# Designing a minibinder for a Flavobacteriaceae recombinase

The target is a recombinase from Flavobacteriaceae.

Target sequence: MAKKKTLKYWKNKIDKPFHEFIRRRDADNNTGYCNCVSCGKKVHFTETDAGHFIGRQHLITRYDERNVHAQCRKCNRFEYGRQYEYSIALGQELSQELLQKSKGVLKLTDPEWQEIFDEYKTKLQELKDKQNF

Starting binder: DAQEIVERLEDYFREVIEANKDLLDDENADELKTILIYYILAFQKIVEANGNEELLEELLGNFQRDFQKFVKKIKKQ

Structure prediction before any mutation:
Amino acid sequence: MAKKKTLKYWKNKIDKPFHEFIRRRDADNNTGYCNCVSCGKKVHFTETDAGHFIGRQHLITRYDERNVHAQCRKCNRFEYGRQYEYSIALGQELSQELLQKSKGVLKLTDPEWQEIFDEYKTKLQELKDKQNF
Amino acid sequence: DAQEIVERLEDYFREVIEANKDLLDDENADELKTILIYYILAFQKIVEANGNEELLEELLGNFQRDFQKFVKKIKKQ
Repeated sequence: MAKKKTLKYWKNKIDKPFHEFIRRRDADNNTGYCNCVSCGKKVHFTETDAGHFIGRQHLITRYDERNVHAQCRKCNRFEYGRQYEYSIALGQELSQELLQKSKGVLKLTDPEWQEIFDEYKTKLQELKDKQNF
Repeated sequence: DAQEIVERLEDYFREVIEANKDLLDDENADELKTILIYYILAFQKIVEANGNEELLEELLGNFQRDFQKFVKKIKKQ
């Protein structure tokens, strides 16, 4: 019988493959370069963060792929996400949908969290297999 | 005009963040993003409708109040 894991355990386990998947998703499959979602700067995916539009504290949107895009470190770390420019990149309609979703509560069982981890572990490997860098 | 008001608000958001950046860590920076998004999206709706300056100034005042509450909260941690 498996012991119940903490939320911190699941976040630590899922974040790494999820963030790498996002950064690679936004990169050109041949060059590894992407454009920062908020400022448009061309940057190699290894020099980006997985920047969240809705803050990571909102669990229901933390792993929503629409909420997370490759973002250069200046925008994400030193300019604290540049949420205005980010909202323009997403468009008004999607930005509002994510804000409304973020008000919801997400409670998952350990098996459901495991499914999310397994999903992104698989999606990350499939993406790495397609990319030529 | 509405474009100048947008630029003024953007500059204000940046100034507020810069003035208080020493108080921010990864967790409370995420909380700040949520506060900013609420006000940014509310602001955009007013500009799209007619850019009413009185409503925009009221929104800015509400943001300042919510931001001050946020700063007071993180100083207690």

All structures and binding effects here are computed predictions, not measurements.

## The binder's first two helices

In helix 2, binder Thr34 hydrogen-bonds to target His58, and binder Ile40 rests against target Gln83 and Tyr84. Do Thr34→Asn and Ile40→Gln make the association less stable?

Prediction: yes, less stable than the starting baseline. The candidate has no reliable pose, so its contacts are unknown. Polar amides may suit these sites poorly, but neither swap is isolated.

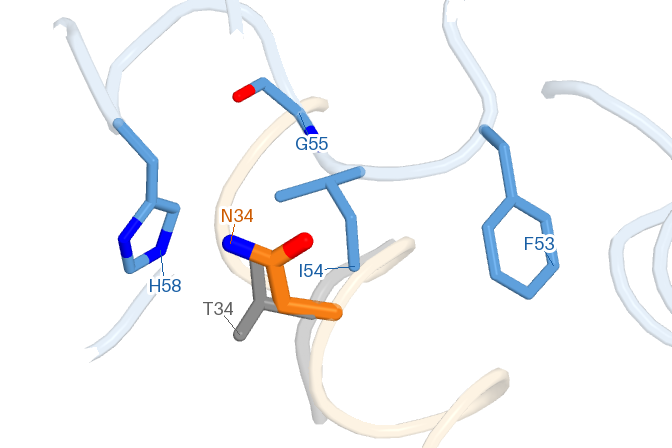
Thr34→Asn, overlaid on the baseline pose near target Ile54 and His58, with the old side chain gray, the new one orange and target residues blue. Only one of the repeated predictions is pictured each time, with dashes for its possible hydrogen bonds; the text goes by what most predictions agree on, which may be fewer bonds.

Binder Asp30 forms a salt bridge with target Arg56, while binder Gln44 touches target Tyr84 and hydrogen-bonds to Ser87. What do Asp30→Tyr and Gln44→Glu do to binding?

Prediction: they weaken it greatly. Again the pose is uncertain. Replacing the salt bridge with a bulky ring could be costly, as could the new charge at 44.

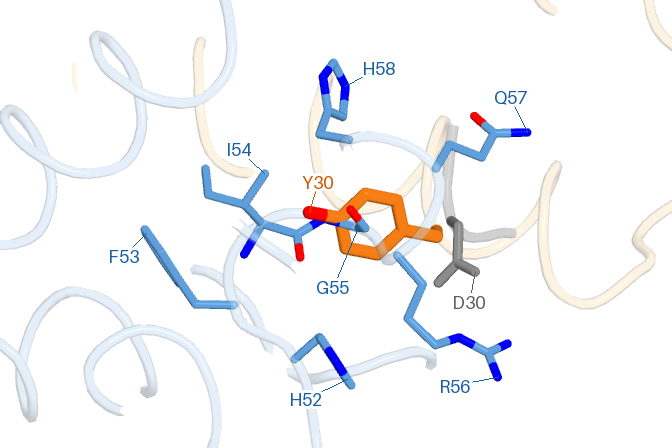
Asp30→Tyr, overlaid on the baseline pose near target Gly55, Arg56 and Gln57.

Binder Arg14, in helix 1, pairs with target Glu85 but lies near the like-charged Arg82. Binder Glu7 and Phe43 make no lasting contact. Is complex formation favoured or disfavoured by Glu7→Tyr, Arg14→Lys and Phe43→Trp?

Prediction: neither, and the baseline stays. None of the new side chains engages the target steadily. Losing an attraction and a repulsion together may roughly cancel.

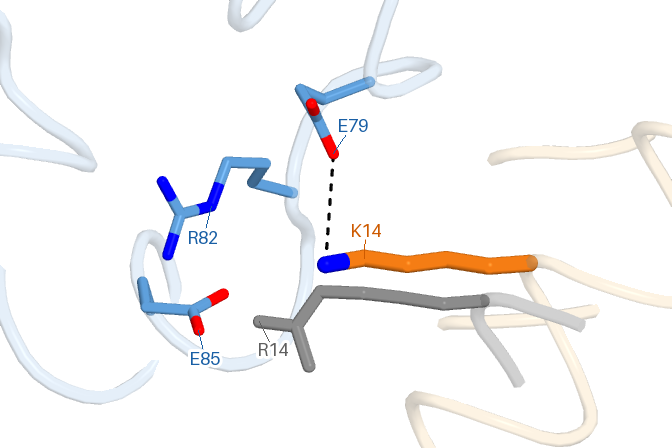
Arg14→Lys with target Glu79, Arg82 and Glu85.

Binder Thr34 leans on target His58 as well as hydrogen-bonding to it. Does Thr34→Ile help, hurt or make no difference?

Prediction: it helps greatly, and this candidate becomes the baseline. Ile34 gives up the hydrogen bond but nestles against target Ile54, His58 and Leu99. Covering this largely nonpolar patch is probably worth more than the bond. Elsewhere, binder Glu10 gains hydrogen bonds to the backbone of target Gln83 and Tyr84.

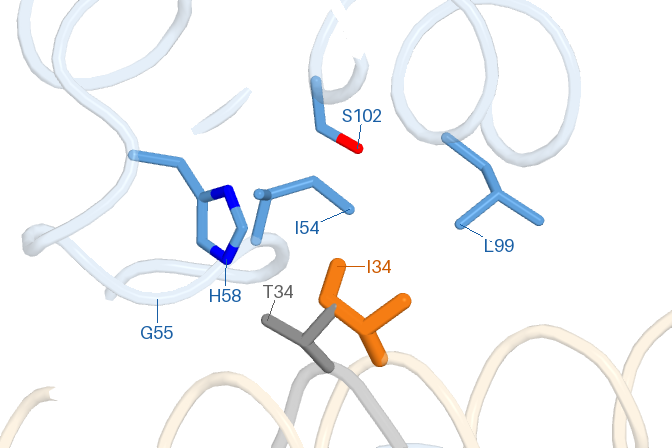
Thr34→Ile with target Ile54, His58 and Leu99.

## Along the target's helices and loops

Binder Gln3 grazes target Tyr84, and binder Tyr38 lies against target Leu99. Would Gln3→Leu and Tyr38→Glu be a step backward?

Prediction: no, a step forward, and both join the baseline. Leu3 still only brushes Tyr84, while Glu38 keeps the Leu99 contact and forms a salt bridge with target Lys103. That bridge is a plausible cause, though the swaps are not separated.

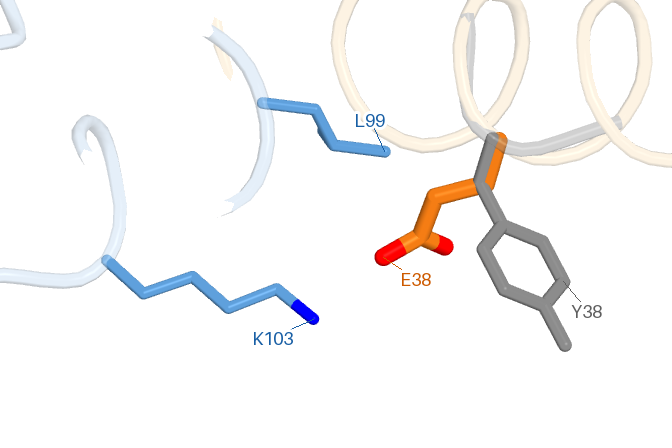
Tyr38→Glu with target Leu99 and Lys103.

Binder Glu18 hydrogen-bonds to target Tyr80, binder Asp26 touches target Gln57, and binder Leu41 sits against target Ser95, Gln96 and Leu99. Is the combination of Glu18→Ile, Asp26→Asn and Leu41→Asn an upgrade?

Prediction: no, a severe downgrade, with no dependable pose. A shorter, polar side chain at 41 would give up hydrophobic packing, making it a suspect, but the other swaps may contribute.

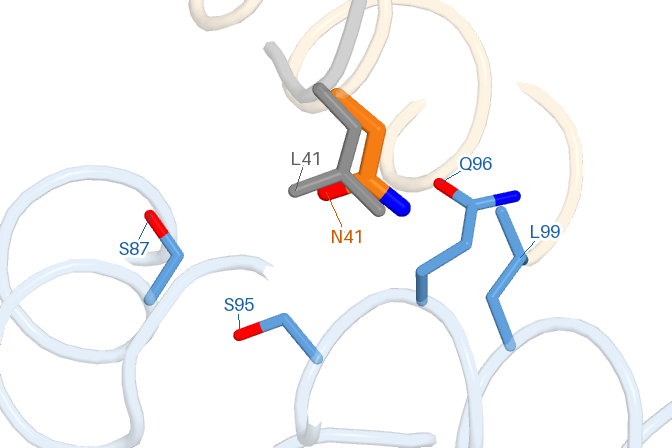
Leu41→Asn, overlaid on the baseline pose near target Ser95, Gln96 and Leu99.

Binder Glu31 hydrogen-bonds to target His58, binder Ile40 touches target Gln83 and Tyr84, and binder Glu48 skims target Gln92. Do Glu31→Val, Ile40→Thr and Glu48→Leu destabilise the association?

Prediction: yes, it becomes less stable. Val31 and Leu48 make no steady contact, and Thr40 keeps only Tyr84. The lost hydrogen bond and the smaller side chain at 40 could both matter.

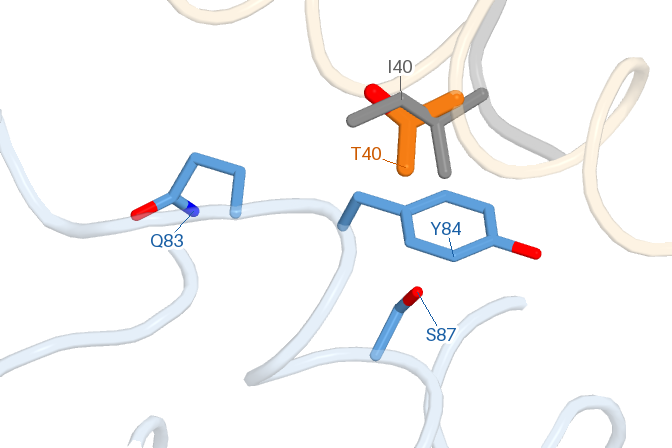
Ile40→Thr with target Gln83, Tyr84 and Ser87.

Binder Glu18 lies against target Tyr80 and hydrogen-bonds to it, while binder Asp26 touches target Gln57. What do Glu18→Ile and Asp26→Glu do to binding?

Prediction: nothing notable, so the baseline stands. Ile18 keeps the packing without the hydrogen bond. The longer Glu26 adds a salt bridge to target Arg56 and a hydrogen bond to Gln57. Gains may offset losses, or these polar contacts may count for little. Ile18 is tolerated here, which points toward the asparagines in the earlier candidate containing it.

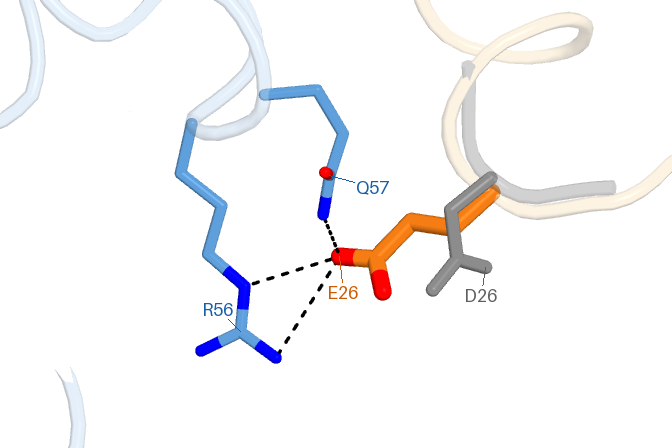
Asp26→Glu with target Arg56 and Gln57.

Binder Leu36, in helix 2, rests on target Gln83. Does Leu36→Gly favour or disfavour complex formation?

Prediction: it is strongly disfavoured. Gly36 loses the contact, and binder Glu10 and Lys33 lose hydrogen bonds to the target's backbone. Glycine leaves a gap and tends to destabilise helices, which may explain why the damage spreads.

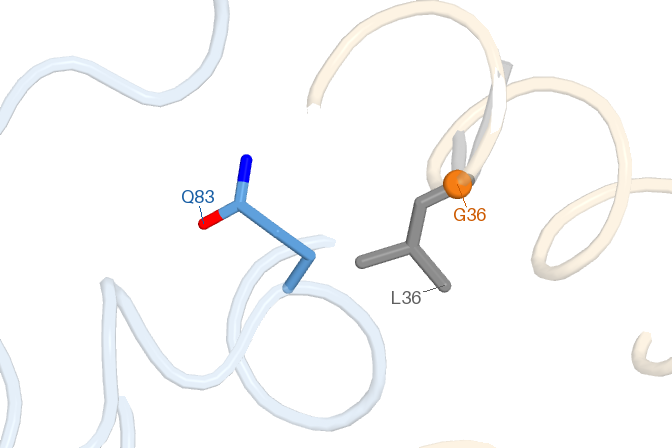
Leu36→Gly with target Gln83.

Binder Ile34 touches target Ile54, His58 and Leu99, and binder Glu38 pairs with target Lys103. How do Ile34→Val and Glu38→Asp rate: helpful, harmful or neutral?

Prediction: harmful. Val34 retains only His58, and Asp38 touches target Leu99 without the salt bridge. Each swap preserves the chemistry but removes a carbon, suggesting that reach matters at one or both positions.

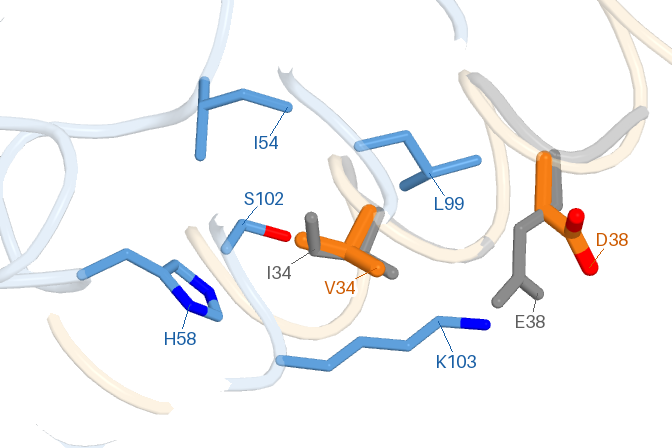
Ile34→Val and Glu38→Asp with target Ile54, His58, Leu99 and Lys103.

## Around target Glu85 and Gln57

Binder Glu10 hydrogen-bonds to the backbone of target Gln83 and Tyr84, close to the like-charged Glu85. Would Glu10→Gln set the binder back?

Prediction: no, it is more like standing still, and the swap is not kept. Gln10 preserves the backbone bonds and replaces the repulsion with a hydrogen bond to Glu85. These contacts look better, so they do not explain the flat result.

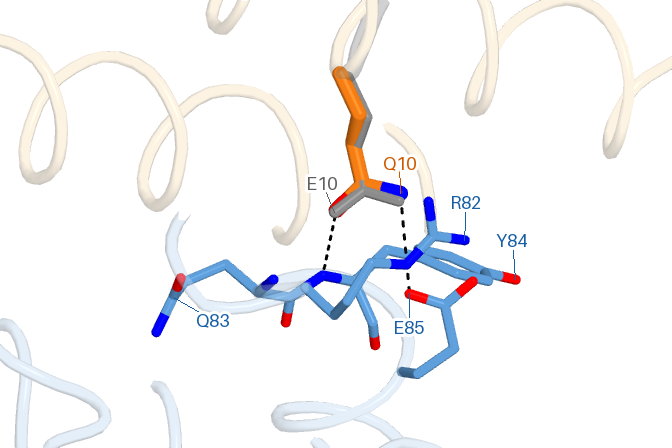
Glu10→Gln with target Gln83, Tyr84 and Glu85.

Binder Glu27, early in helix 2, touches target Gln57. Is Glu27→Lys an upgrade?

Prediction: no, more of a sidegrade, leaving the baseline unchanged. Lys27 makes only glancing contact with Gln57. Tolerance of a charge reversal suggests that this position contributes little.

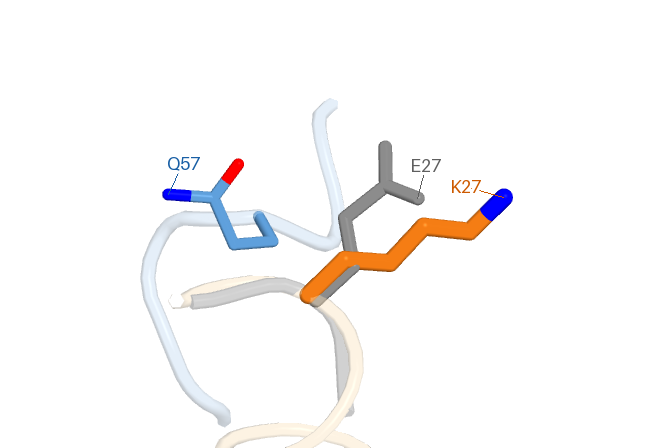
Glu27→Lys with target Gln57.

Binder Glu10 sits near target Glu85, binder Glu48 skims target Gln92, and binder Leu55, in helix 3, has no lasting target contact. Do Glu10→Gln, Glu48→Gln and Leu55→Glu make the association less stable?

Prediction: no, it becomes more stable, and all three enter the baseline. Gln10 again bonds to Glu85, Gln48 hydrogen-bonds to Gln92, and Glu55 stays clear of the target. Since Gln10 alone changes little, the gain probably needs at least one of the other swaps.

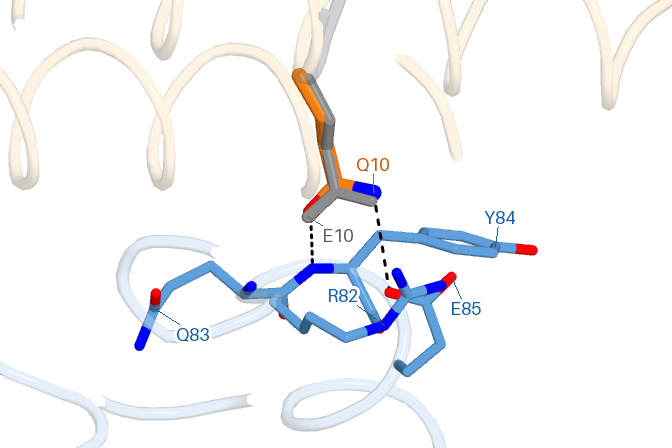
Glu10→Gln with target Arg82, Gln83, Tyr84 and Glu85.

## Around target Gln83, Tyr84 and Ser87

Binder Ile34 covers target Ile54, His58 and Leu99, while binder Gln44 touches target Tyr84 and hydrogen-bonds to Ser87. What happens to binding with Ile34→Ser and Gln44→Tyr?

Prediction: it weakens greatly. Ser34 keeps only a hydrogen bond to His58. Tyr44 lies along target Ser87, Ile88, Gly91 and Gln92, and it loses Tyr84, as do binder Leu3 and Gln10 in their packing. Uncovering the nonpolar patch fits the other results at 34, though the bulky tyrosine may share the blame.

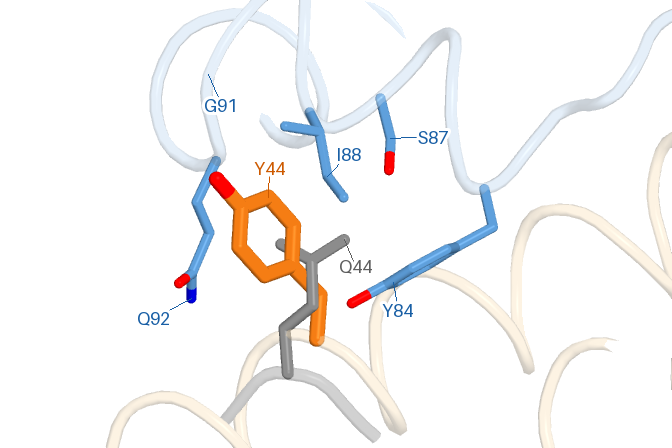
Gln44→Tyr with target Tyr84, Ser87, Ile88 and Gln92.

Binder Gln44 bridges target Tyr84 and Ser87. Is complex formation favoured or disfavoured by Gln44→Ile alone?

Prediction: neither, and the baseline keeps glutamine. Ile44 still touches Tyr84 but cannot hydrogen-bond to Ser87, so that bond appears dispensable when a nonpolar side chain takes its place.

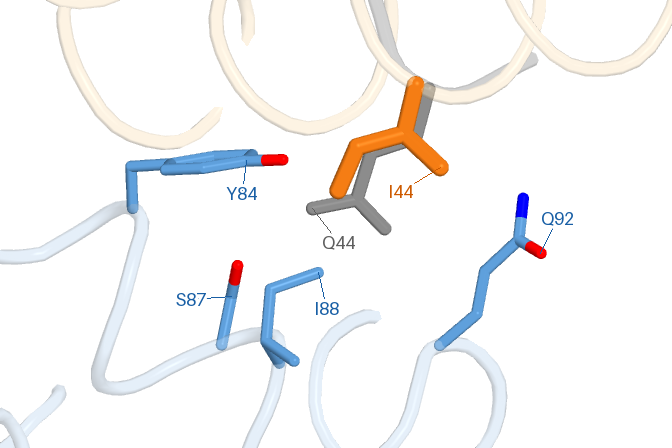
Gln44→Ile with target Tyr84 and Ser87.

Binder Arg14 and Lys33 hydrogen-bond to the backbone of target Glu79 and Tyr80, respectively, and binder Asp26 touches target Gln57. Do Arg14→Lys, Asp26→Glu and Lys33→Gln help, hurt or make no difference?

Prediction: they are about neutral and are not carried forward. Lys14 keeps only packing against Tyr80, Glu26 again pairs with target Arg56, and Gln33 bonds to target Gln83 and the Gly55 backbone. One set of polar contacts seems to substitute for another.

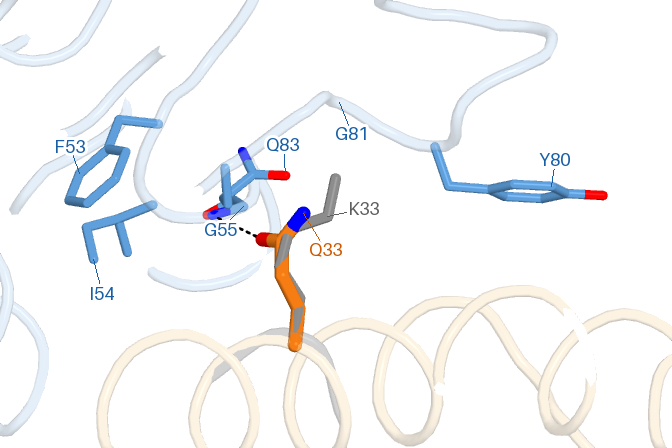
Lys33→Gln with target Gly55, Tyr80 and Gln83.

## The whole interface

The best design carries Gln3→Leu, Glu10→Gln, Thr34→Ile, Tyr38→Glu, Glu48→Gln and Leu55→Glu. It has a confidently modelled interface and is predicted to bind far better than the start.

Final binder: DALEIVERLQDYFREVIEANKDLLDDENADELKIILIEYILAFQKIVQANGNEEELEELLGNFQRDFQKFVKKIKKQ

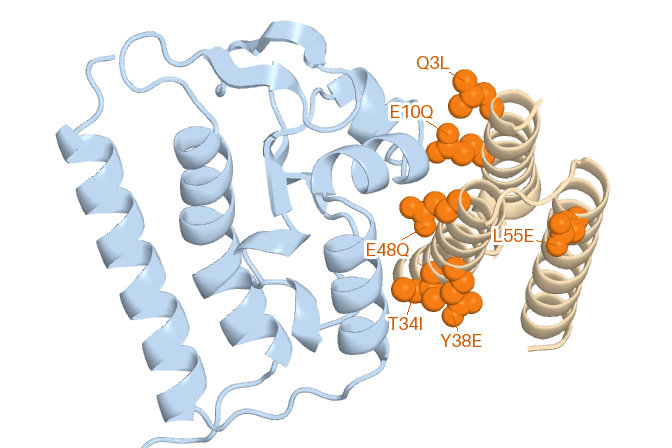
The final complex, with the target pale blue, the binder pale orange and side chains that differ from the start as orange spheres.

The predictions favour a hydrophobic face on binder helix 2. The clearest preference is isoleucine at 34, long enough to reach target Ile54 and Leu99. Binder Ile37 and Leu41 also cover Leu99, Leu36 appears to support the interface near target Gln83, and Ile40 meets Gln83 and Tyr84. Helix 1 adds packing against target Tyr80 and Tyr84.

Around this face, the favoured designs keep binder Asp30 beside target Arg56, Glu31 at target His58, Gln10 at the target's Gln83–Tyr84 backbone and Gln48 at target Gln92. Glutamate at 38 is also retained, although its salt bridge to target Lys103 is absent from the final model. Binder positions 14, 18, 26, 27 and 33 tolerate some change, and 44 accepts glutamine or isoleucine.

The predictions argue against glycine at 36 and smaller or polar side chains at 34. On weaker evidence, from combined swaps, they also discourage polar residues at 40 and 41, aspartate at 38, tyrosine at 30, and tyrosine or glutamate at 44. An extra hydrogen bond or salt bridge does not by itself ensure better predicted binding.